# Antibody Fv substitutions against a bacterial glutathione peroxidase

The target is a bacterial glutathione peroxidase: MNEASKTMSDQFPDRLSVNPSSPYYNEEILARDVGIRFKGVEKTNVEEYCISEGWVRVTAGNAKDRFGNPLTIKVHGPVEPYFRDKAAS

The starting Fv, numbered sequentially along each chain: VH: QVQLVQSGAEVKKPGASVKVSCKAFGYIFTYFLIHWVRQAPGQGLEWVGWINAGDGDTNYAQKFQGRVTMTRDTSISTAYMELSRLRSDDTAVYYCARSFRRGTPLDIWGQGTMVTVSS VL: DIQMTQSPSSVSASVGDRVTIACRASESVYDYLNWYQQRPGKAPQLLIPAATNLQSGVPSRFSGSGSGTDFTLTINSLQPEDFATYYCQQVYSLPYTFGGGTKLEIK

Predicted starting complex, target first:
């Protein structure tokens, strides 16, 4: 384990969204391979998270809005973002 | 820095096919749609279709149904548009552009790929 | 298909002028209308998402208004870099159609 693992955990904001229109969008963080552990298990298709409020926003099964986009819901529980880091550079 | 980088110019004969690539940098490719929009010389913008980079689902304008195929390779964050049975009125600059989802704007555009179809 | 009609097709103006460009949809697109700027030889760039919202990095002299079927792009105090072609696009209903464009030329 190197010093980067401590620094990397300090790099994640309390709230992060992949939606470019969101005030919680962060281009620099999202340029890396971001993973989310939710209730201790990796969760895919997470659109947004909040650590302090303890939730992730994910698709709600096959439900769709009127445009055909997947509907999303908040699911509450402990959230831990991390970098999957496959290779530096 | 978020950007889309397209393959180079192509010159084709009528009846041939062309495949243009669009490589994404600086964002999570699989969360976005990639649209293709073309512009004939001196003309306006024409929407060709989109592909969902995440699941591969596509939607094509009716005018291009049967001639266009959009694909992507998530391992290299690259989208492709293939247009077959080319004719001279397919001569245009072909742009890729991303949007977050259906109903959202095309916020980042590639530099364009000139495709010239001439006998 | 929803048809988008822009007017005028071209306009000549001087630096410092105020210019207004119209876009009309054949049926309501609510606020799912975007404006793009295309400088000669360049790709389009997003100016005004969702009819009225100024995209990050776009100068405040640009503004958009309207909803439903009638939309307006306004440029206050034209600058030399504003001489370009402007397109509206609806993203309410597939296919996502563009207006015919408005070319803004230096007088």
């Amino acid at each position: 384990m190197n010093e980067a693992s401590k620094t990397m955990s300090d790099q994640f904001p309390d709230r992060l969204s992949v939606n470019p229109s969101s005030p919680y969008y962060n281009e620099e963080i999202l340029a890396r391979d971001v993973g989310i552990r939710f209730k201790g298990v990796e969760k895919t298709n997470v659109e947004e998270y909040c650590i302090s409020e303890g939730w992730v926003r994910v698709t709600a099964g096959n439900a769709k809005d009127r445009f055909g986009n997947p509907l999303t819901i908040k699911v509450h529980g402990p959230v831990e973002p991390y970098f999957r880091d496959k290779a530096a550079s | 820095q978020v950007q889309l980088v397209q393959s180079g110019a192509e010159v084709k004969k009528p009846g041939a096919s062309v495949k243009v690539s669009c490589k994404a940098f600086g964002y999570i490719f699989t969360y976005f749609l990639i649209h293709w929009v073309r512009q004939a010389p001196g003309q306006g913008l024409e929407w060709v279709g989109w592909i969902n980079a995440g699941d591969g689902d596509t939607n094509y304008a009716q005018k291009f149904q049967g001639r266009v195929t959009m694909t992507r390779d998530t391992s290299i964050s690259t989208a492709y548009m293939e247009l077959s049975r080319l004719r001279s009125d397919d001569t245009a600059v072909y742009y890729c552009a991303r949007s977050f989802r259906r109903g959202t704007p095309l916020d980042i555009w590639g530099q364009g790929t000139m495709v010239t179809v001439s006998s | 298909d929803i048809q988008m009609t822009q007017s005028p097709s071209s306009v000549s103006a001087s630096v410092g002028d105020r210019v207004t460009i119209a876009c009309r949809a054949s049926e309501s697109v609510y606020d799912y209308l975007n404006w793009y700027q295309q400088r000669p030889g360049k790709a389009p760039q997003l100016l005004i998402p969702a009819a009225t919202n100024l995209q990050s990095g776009v100068p405040s002299r640009f503004s958009g208004s309207g909803s439903g079927t009638d939309f307006t792009l306004t440029i206050n105090s034209l600058q030399p870099e504003d001489f370009a072609t402007y397109y509206c696009q609806q993203v309410y209903s597939l296919p996502y159609t563009f207006g015919g464009g408005t070319k803004l030329e230096i007088k």

All structures and effects on binding described here are computed predictions, not laboratory measurements.

## Step 1: Glutamate in place of VL Tyr32

VL Tyr32, in CDR-L1, rests against target Phe67. Glutamate is predicted to make the binder less sticky, so the starting design remains the baseline. The new side chain hardly reaches Phe67, and VL Tyr92 also loses its contact with that ring. A carboxylate is probably a poor partner for this nonpolar surface.

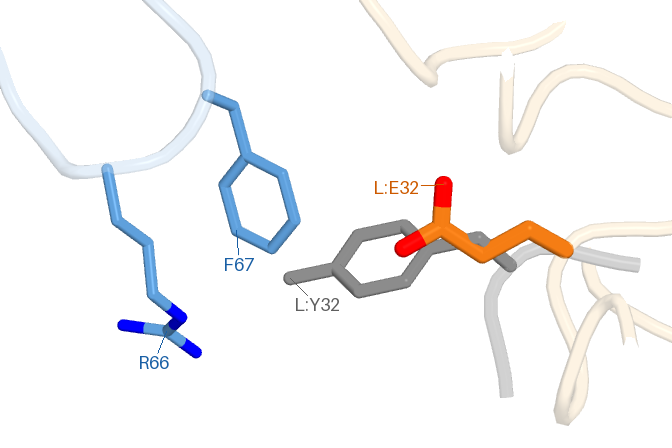
Glutamate (orange) in place of VL Tyr32 (gray), with target Arg66 and Phe67 (blue). Only one of the repeated predictions is pictured each time, with dashes for its possible hydrogen bonds; a bond that most other predictions lack is treated as absent in the text.

## Step 2: Valine in place of VH Arg98

VH Arg98, at the base of CDR-H3, only grazes target Pro20 and Tyr25. With valine, predicted binding is far looser than the baseline's. The variant has no reliable placement on the target. Such light contacts do not explain the loss, though arginine may support the loop's shape.

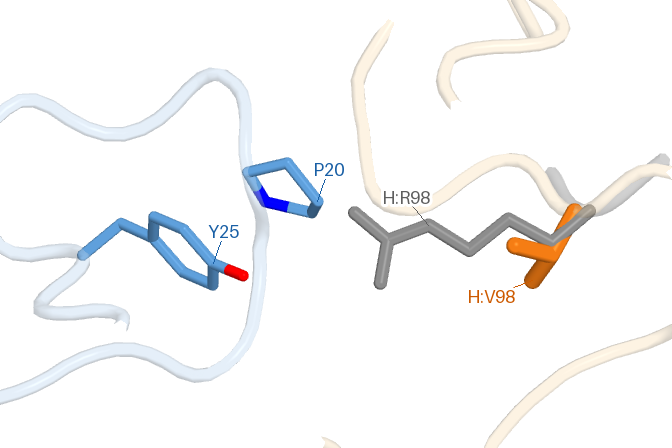
Valine in place of VH Arg98, overlaid on the baseline pose, with target Pro20 and Tyr25.

## Step 3: Glycine in place of VH Tyr31

VH Tyr31, in CDR-H1, lies against target Val18 and Val46 and hydrogen-bonds to the Val46 backbone. The glycine variant's modelled binding is weaker than the baseline's. Its position is uncertain, but removing the side chain presumably costs packing and makes the loop more flexible.

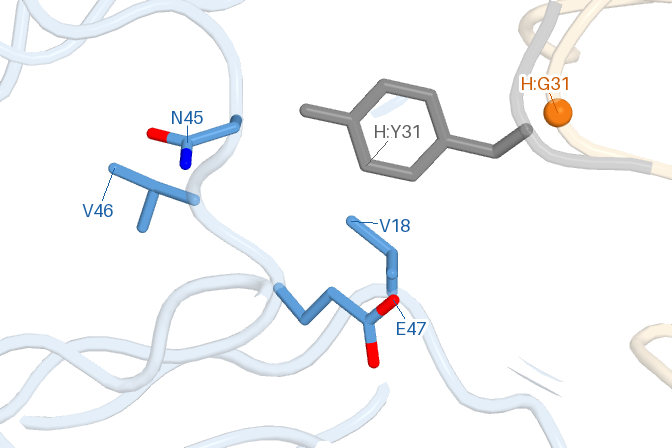
Glycine in place of VH Tyr31, with target Val18, Asn45, Val46 and Glu47.

## Step 4: Phenylalanine in place of VL Tyr32

This substitution removes the hydroxyl from the ring that meets target Phe67. The computed call is about unchanged binding, and the baseline keeps tyrosine. Phenylalanine preserves the Phe67 contact, suggesting that the hydroxyl contributes little.

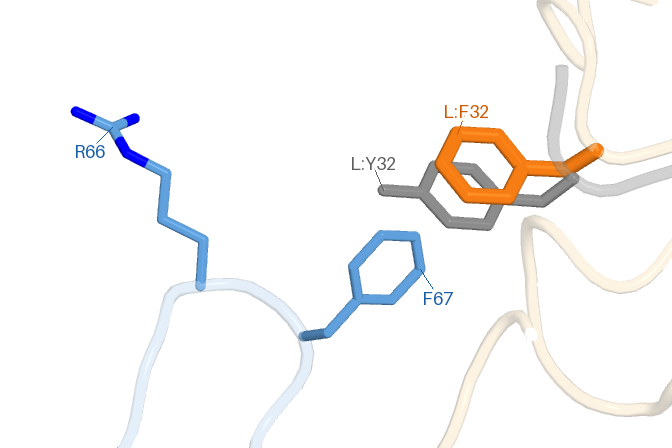
Phenylalanine in place of VL Tyr32, with target Arg66 and Phe67.

## Step 5: Arginine in place of VH Tyr31

A flexible, charged side chain replaces the ring spanning target Val18 and Val46. The prediction reads as a loss in affinity. Arginine still touches Val18 but gives up both the packing and the hydrogen bond at Val46, which likely accounts for the drop.

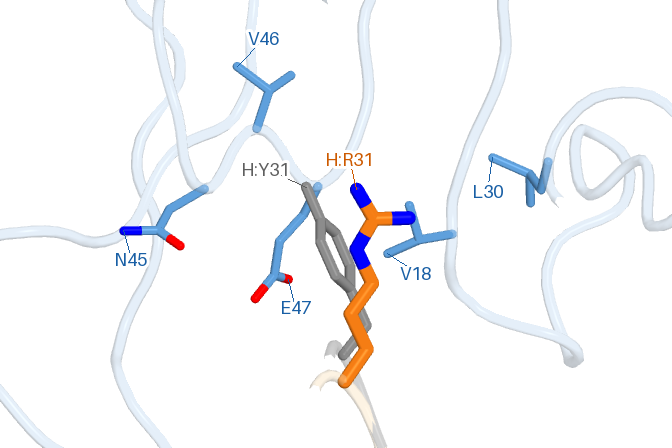
Arginine in place of VH Tyr31, with target Val18, Leu30, Asn45, Val46 and Glu47.

## Step 6: Isoleucine in place of VH Phe100

VH Phe100, in CDR-H3, sits against target Val18, Asn19, Pro20 and Glu47. Isoleucine leaves the binder far less sticky in the prediction. No dependable pose emerges. Hydrophobicity alone seems insufficient, perhaps because a branched side chain cannot cover the same surface as a flat ring.

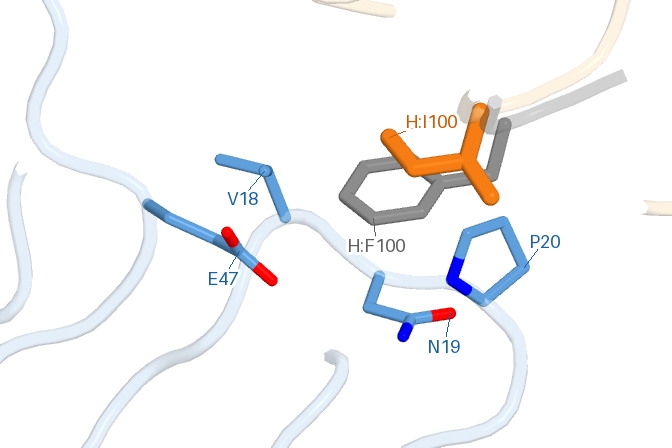
Isoleucine in place of VH Phe100, with target Val18, Asn19, Pro20 and Glu47.

## Step 7: Valine in place of VH Phe32

VH Phe32, in CDR-H1, leans on target Pro20. The valine variant is expected to bind more loosely than the baseline. Its contacts cannot be assigned with confidence. Aromatic faces pair well with proline rings, and valine may be too short to provide an equivalent surface.

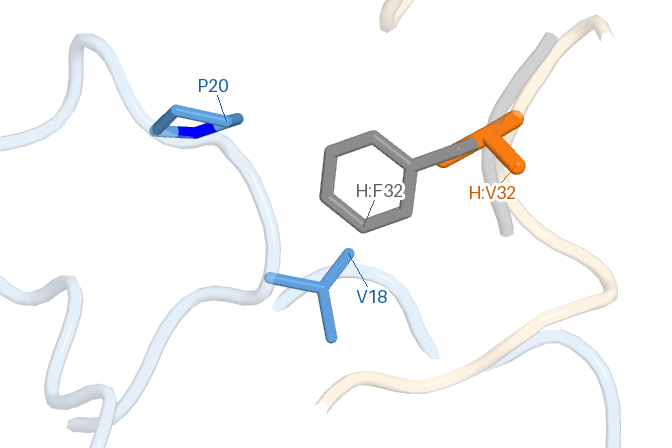
Valine in place of VH Phe32, with target Val18 and Pro20.

## Step 8: Threonine in place of VH Phe100

A small polar residue replaces the ring covering target Val18, Asn19, Pro20 and Glu47. This variant's computed binding is far weaker than the baseline's. As with isoleucine, its placement is unresolved, and the two results together suggest a need for the aromatic ring.

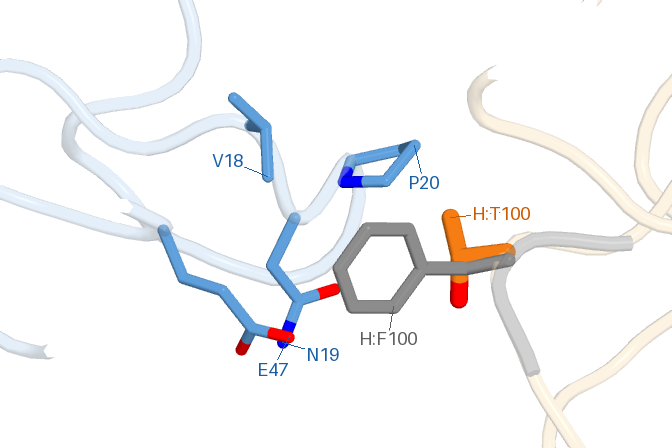
Threonine in place of VH Phe100, with target Val18, Asn19, Pro20 and Glu47.

## Step 9: Tryptophan in place of VH Tyr31

A larger aromatic replaces the tyrosine that contacts target Val18 and bonds to the Val46 backbone. The predicted call is weakened binding. Tryptophan spreads across target Val18, Asn45, Val46, Glu47 and Thr59, but the hydrogen bond disappears. Broader contact apparently does not make up for tyrosine's particular fit.

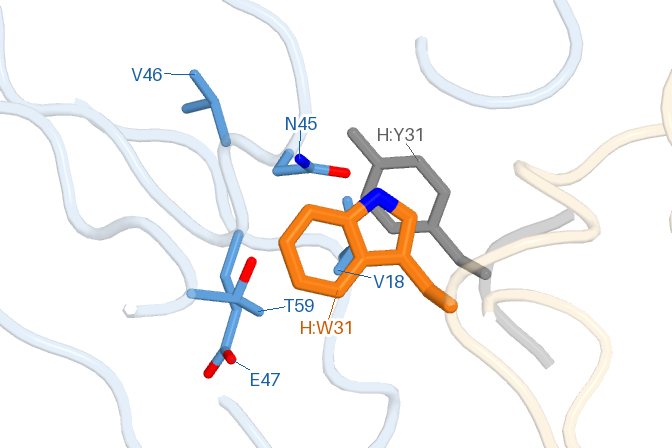
Tryptophan in place of VH Tyr31, with target Val18, Asn45, Val46, Glu47 and Thr59.

## Step 10: Tryptophan in place of VH Asp107

VH Asp107, near the end of CDR-H3, makes only glancing contact with target Pro20. The prediction points to a large loss in affinity. There is no trustworthy pose to explain it. An aspartate here often pairs with the arginine at the loop's base, so tryptophan may disrupt a link to VH Arg98 or simply crowd the site.

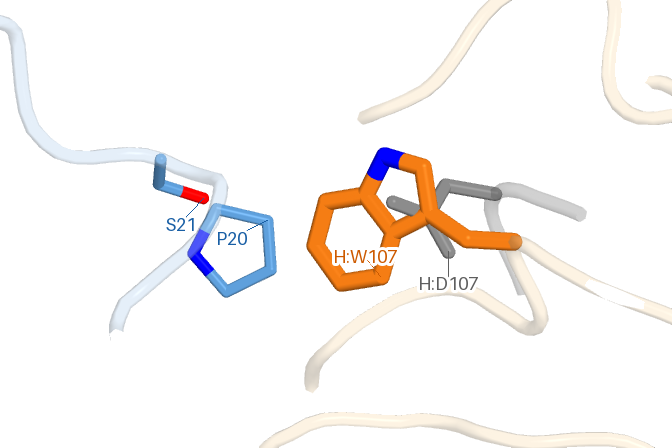
Tryptophan in place of VH Asp107, with target Pro20 and Ser21.

## Step 11: Tyrosine in place of VH Phe100

This substitution adds a hydroxyl to the ring beside target Val18, Asn19, Pro20 and Glu47. It is predicted to make the binder stickier, and the variant becomes the baseline. Tyrosine keeps the packing against Val18, Asn19 and Pro20 and now hydrogen-bonds to Glu47. VH Tyr31 also gains contact with Glu47. The likely benefit is that the ring stays in place while the neighbouring acidic residue receives a hydrogen-bond donor.

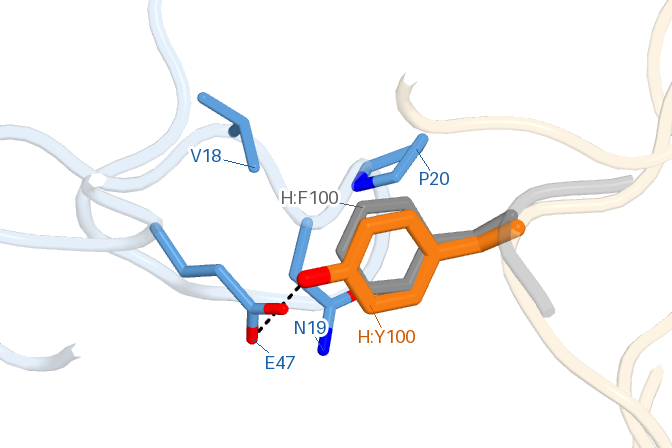
Tyrosine in place of VH Phe100, with target Val18, Asn19, Pro20 and Glu47.

## Step 12: Glutamine in place of VH Arg102

VH Arg102, in CDR-H3, runs along target Phe67, Gly68 and Asn69. It hydrogen-bonds to the Phe67 backbone, while its own backbone bonds to Asn69. With glutamine, modelled binding is tighter, and the substitution joins the baseline.

Glutamine retains both bonds and the Phe67 packing, with less contact along Gly68 and Asn69. Elsewhere, the backbone of VH Val2 loses its hydrogen bond to target Glu27. These contacts do not explain the gain, although a shorter, neutral donor may be less costly to immobilize and remove from water.

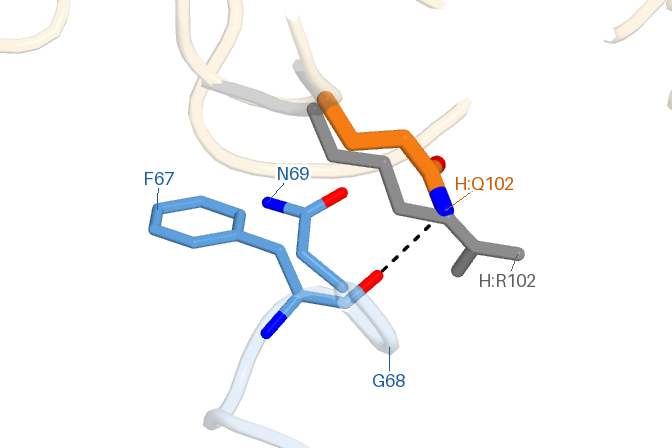
Glutamine in place of VH Arg102, with target Phe67, Gly68 and Asn69.

## Step 13: Arginine in place of VH Tyr31

In the current baseline, VH Tyr31 touches target Val18, Asn45, Val46 and Glu47 and still bonds to the Val46 backbone. The arginine variant's predicted binding is again weaker. This time the hydrogen bond survives, but packing shrinks to Asn45, so the bond seems insufficient without the ring.

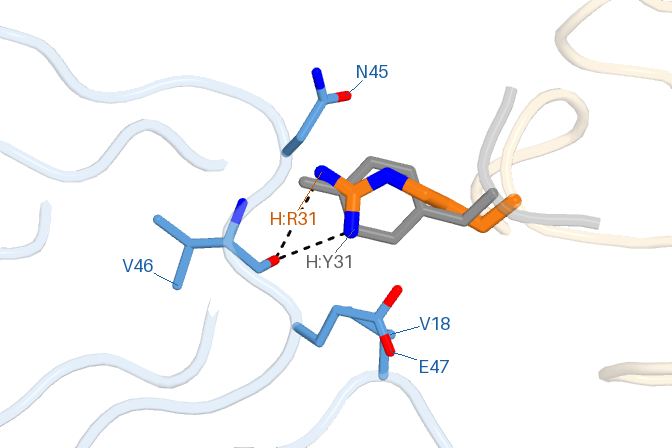
Arginine in place of VH Tyr31, with target Val18, Asn45, Val46 and Glu47.

## Step 14: Leucine in place of VH Tyr31

An aliphatic side chain replaces the ring bridging target Val18 and the stretch from Asn45 to Glu47. The computed call is greatly weakened binding. Leucine holds only Val18 and lacks the Val46 hydrogen bond, although VH Val2 regains its bond to target Glu27. The site probably needs both aromatic packing and a polar group, and leucine supplies neither.

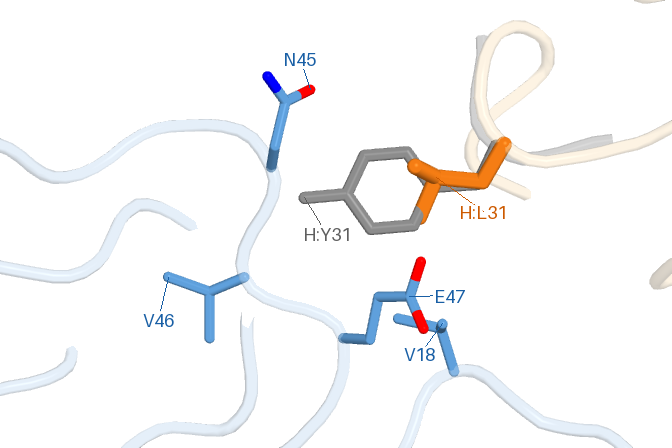
Leucine in place of VH Tyr31, with target Val18, Asn45, Val46 and Glu47.

## Step 15: Methionine in place of VH Arg98

Methionine keeps much of the length, but not the charge, of the arginine that skims target Pro20 and Tyr25. The expected result is a large loss in affinity. The bound arrangement is uncertain. Taken with valine, this suggests that the charged group matters, possibly by organizing CDR-H3.

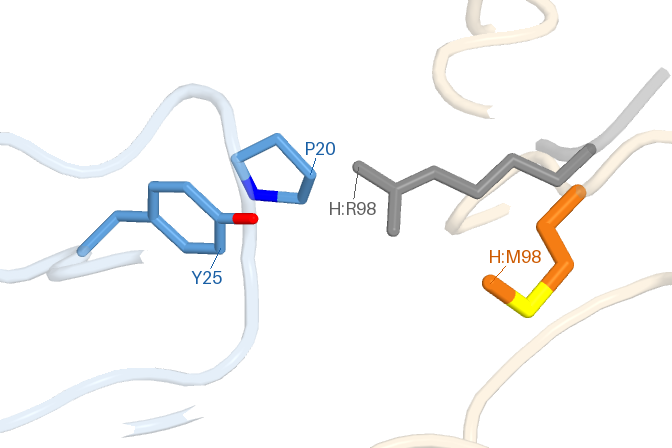
Methionine in place of VH Arg98, with target Pro20 and Tyr25.

## Step 16: Isoleucine in place of VH Gln102

VH Gln102 lies against target Phe67 and hydrogen-bonds to its backbone. Isoleucine is modelled as making the binder less sticky, so glutamine stays. Packing shifts to target Gly68 and Asn69, and the backbone bond to Asn69 remains. The Phe67 bond is lost, as is the contact between VL Tyr92 and Phe67. Unlike glutamine and arginine, isoleucine has no side-chain donor, which is the likely shortcoming.

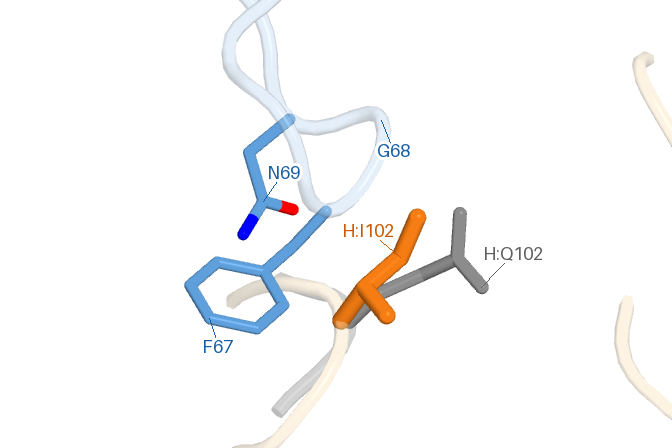
Isoleucine in place of VH Gln102, with target Phe67, Gly68 and Asn69.

## Step 17: Valine in place of VL Tyr32

A compact nonpolar residue replaces the ring against target Phe67. Predicted binding is tighter than the baseline's, and valine is carried forward. It maintains the Phe67 contact while VL Tyr92 loses its own, so that second contact appears dispensable. The contacts offer no clear reason for the gain. Considering glutamate and phenylalanine too, the position seems to need nonpolar surface, and a smaller side chain may let Phe67 settle more comfortably.

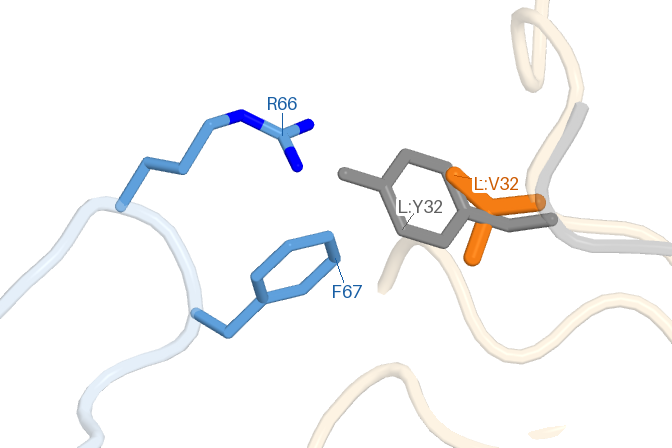
Valine in place of VL Tyr32, with target Arg66 and Phe67.

## The design with VH Tyr100, VH Gln102 and VL Val32

The best design overall carries these three substitutions: VH: QVQLVQSGAEVKKPGASVKVSCKAFGYIFTYFLIHWVRQAPGQGLEWVGWINAGDGDTNYAQKFQGRVTMTRDTSISTAYMELSRLRSDDTAVYYCARSYRQGTPLDIWGQGTMVTVSS VL: DIQMTQSPSSVSASVGDRVTIACRASESVYDVLNWYQQRPGKAPQLLIPAATNLQSGVPSRFSGSGSGTDFTLTINSLQPEDFATYYCQQVYSLPYTFGGGTKLEIK

It is predicted to bind far better than the starting Fv, and its interface is modelled with moderate confidence.

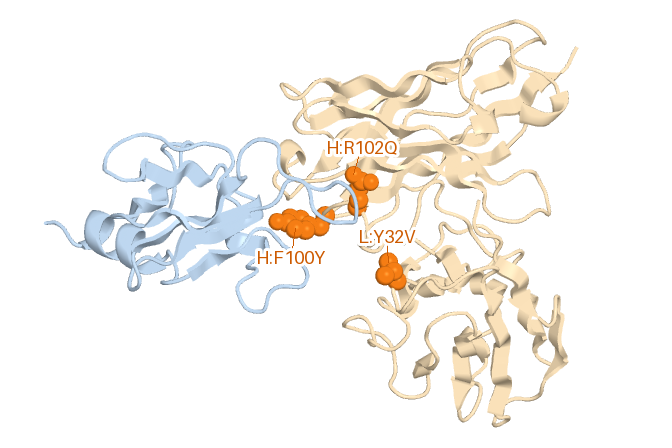
The final complex, with the target in pale blue, the binder in pale orange, and the VH Tyr100, VH Gln102 and VL Val32 side chains as orange spheres.

## What this target wants from a binder

Around target Val18, Pro20, Val46 and Glu47, the predictions favor aromatic rings with well-placed hydrogen bonds. Tyrosine is preferred at VH 31, bonding to the Val46 backbone, and at VH 100, bonding to Glu47. VH Phe32 covers Pro20.

At target Phe67, they favor a neutral donor such as glutamine at VH 102 and a small nonpolar residue such as valine at VL 32. In the final model, VH Arg101 also forms a salt bridge with target Glu47, VL Tyr92 hydrogen-bonds to target Arg66, and VH Val2 touches target Glu27, though no substitution tests these three positions.

The predictions also favor keeping VH Arg98 and VH Asp107, despite their scant contact with the target. They argue against nonaromatic residues at VH 31, 32 and 100, tryptophan at VH 31, a side chain without a donor at VH 102, and negative charge at VL 32.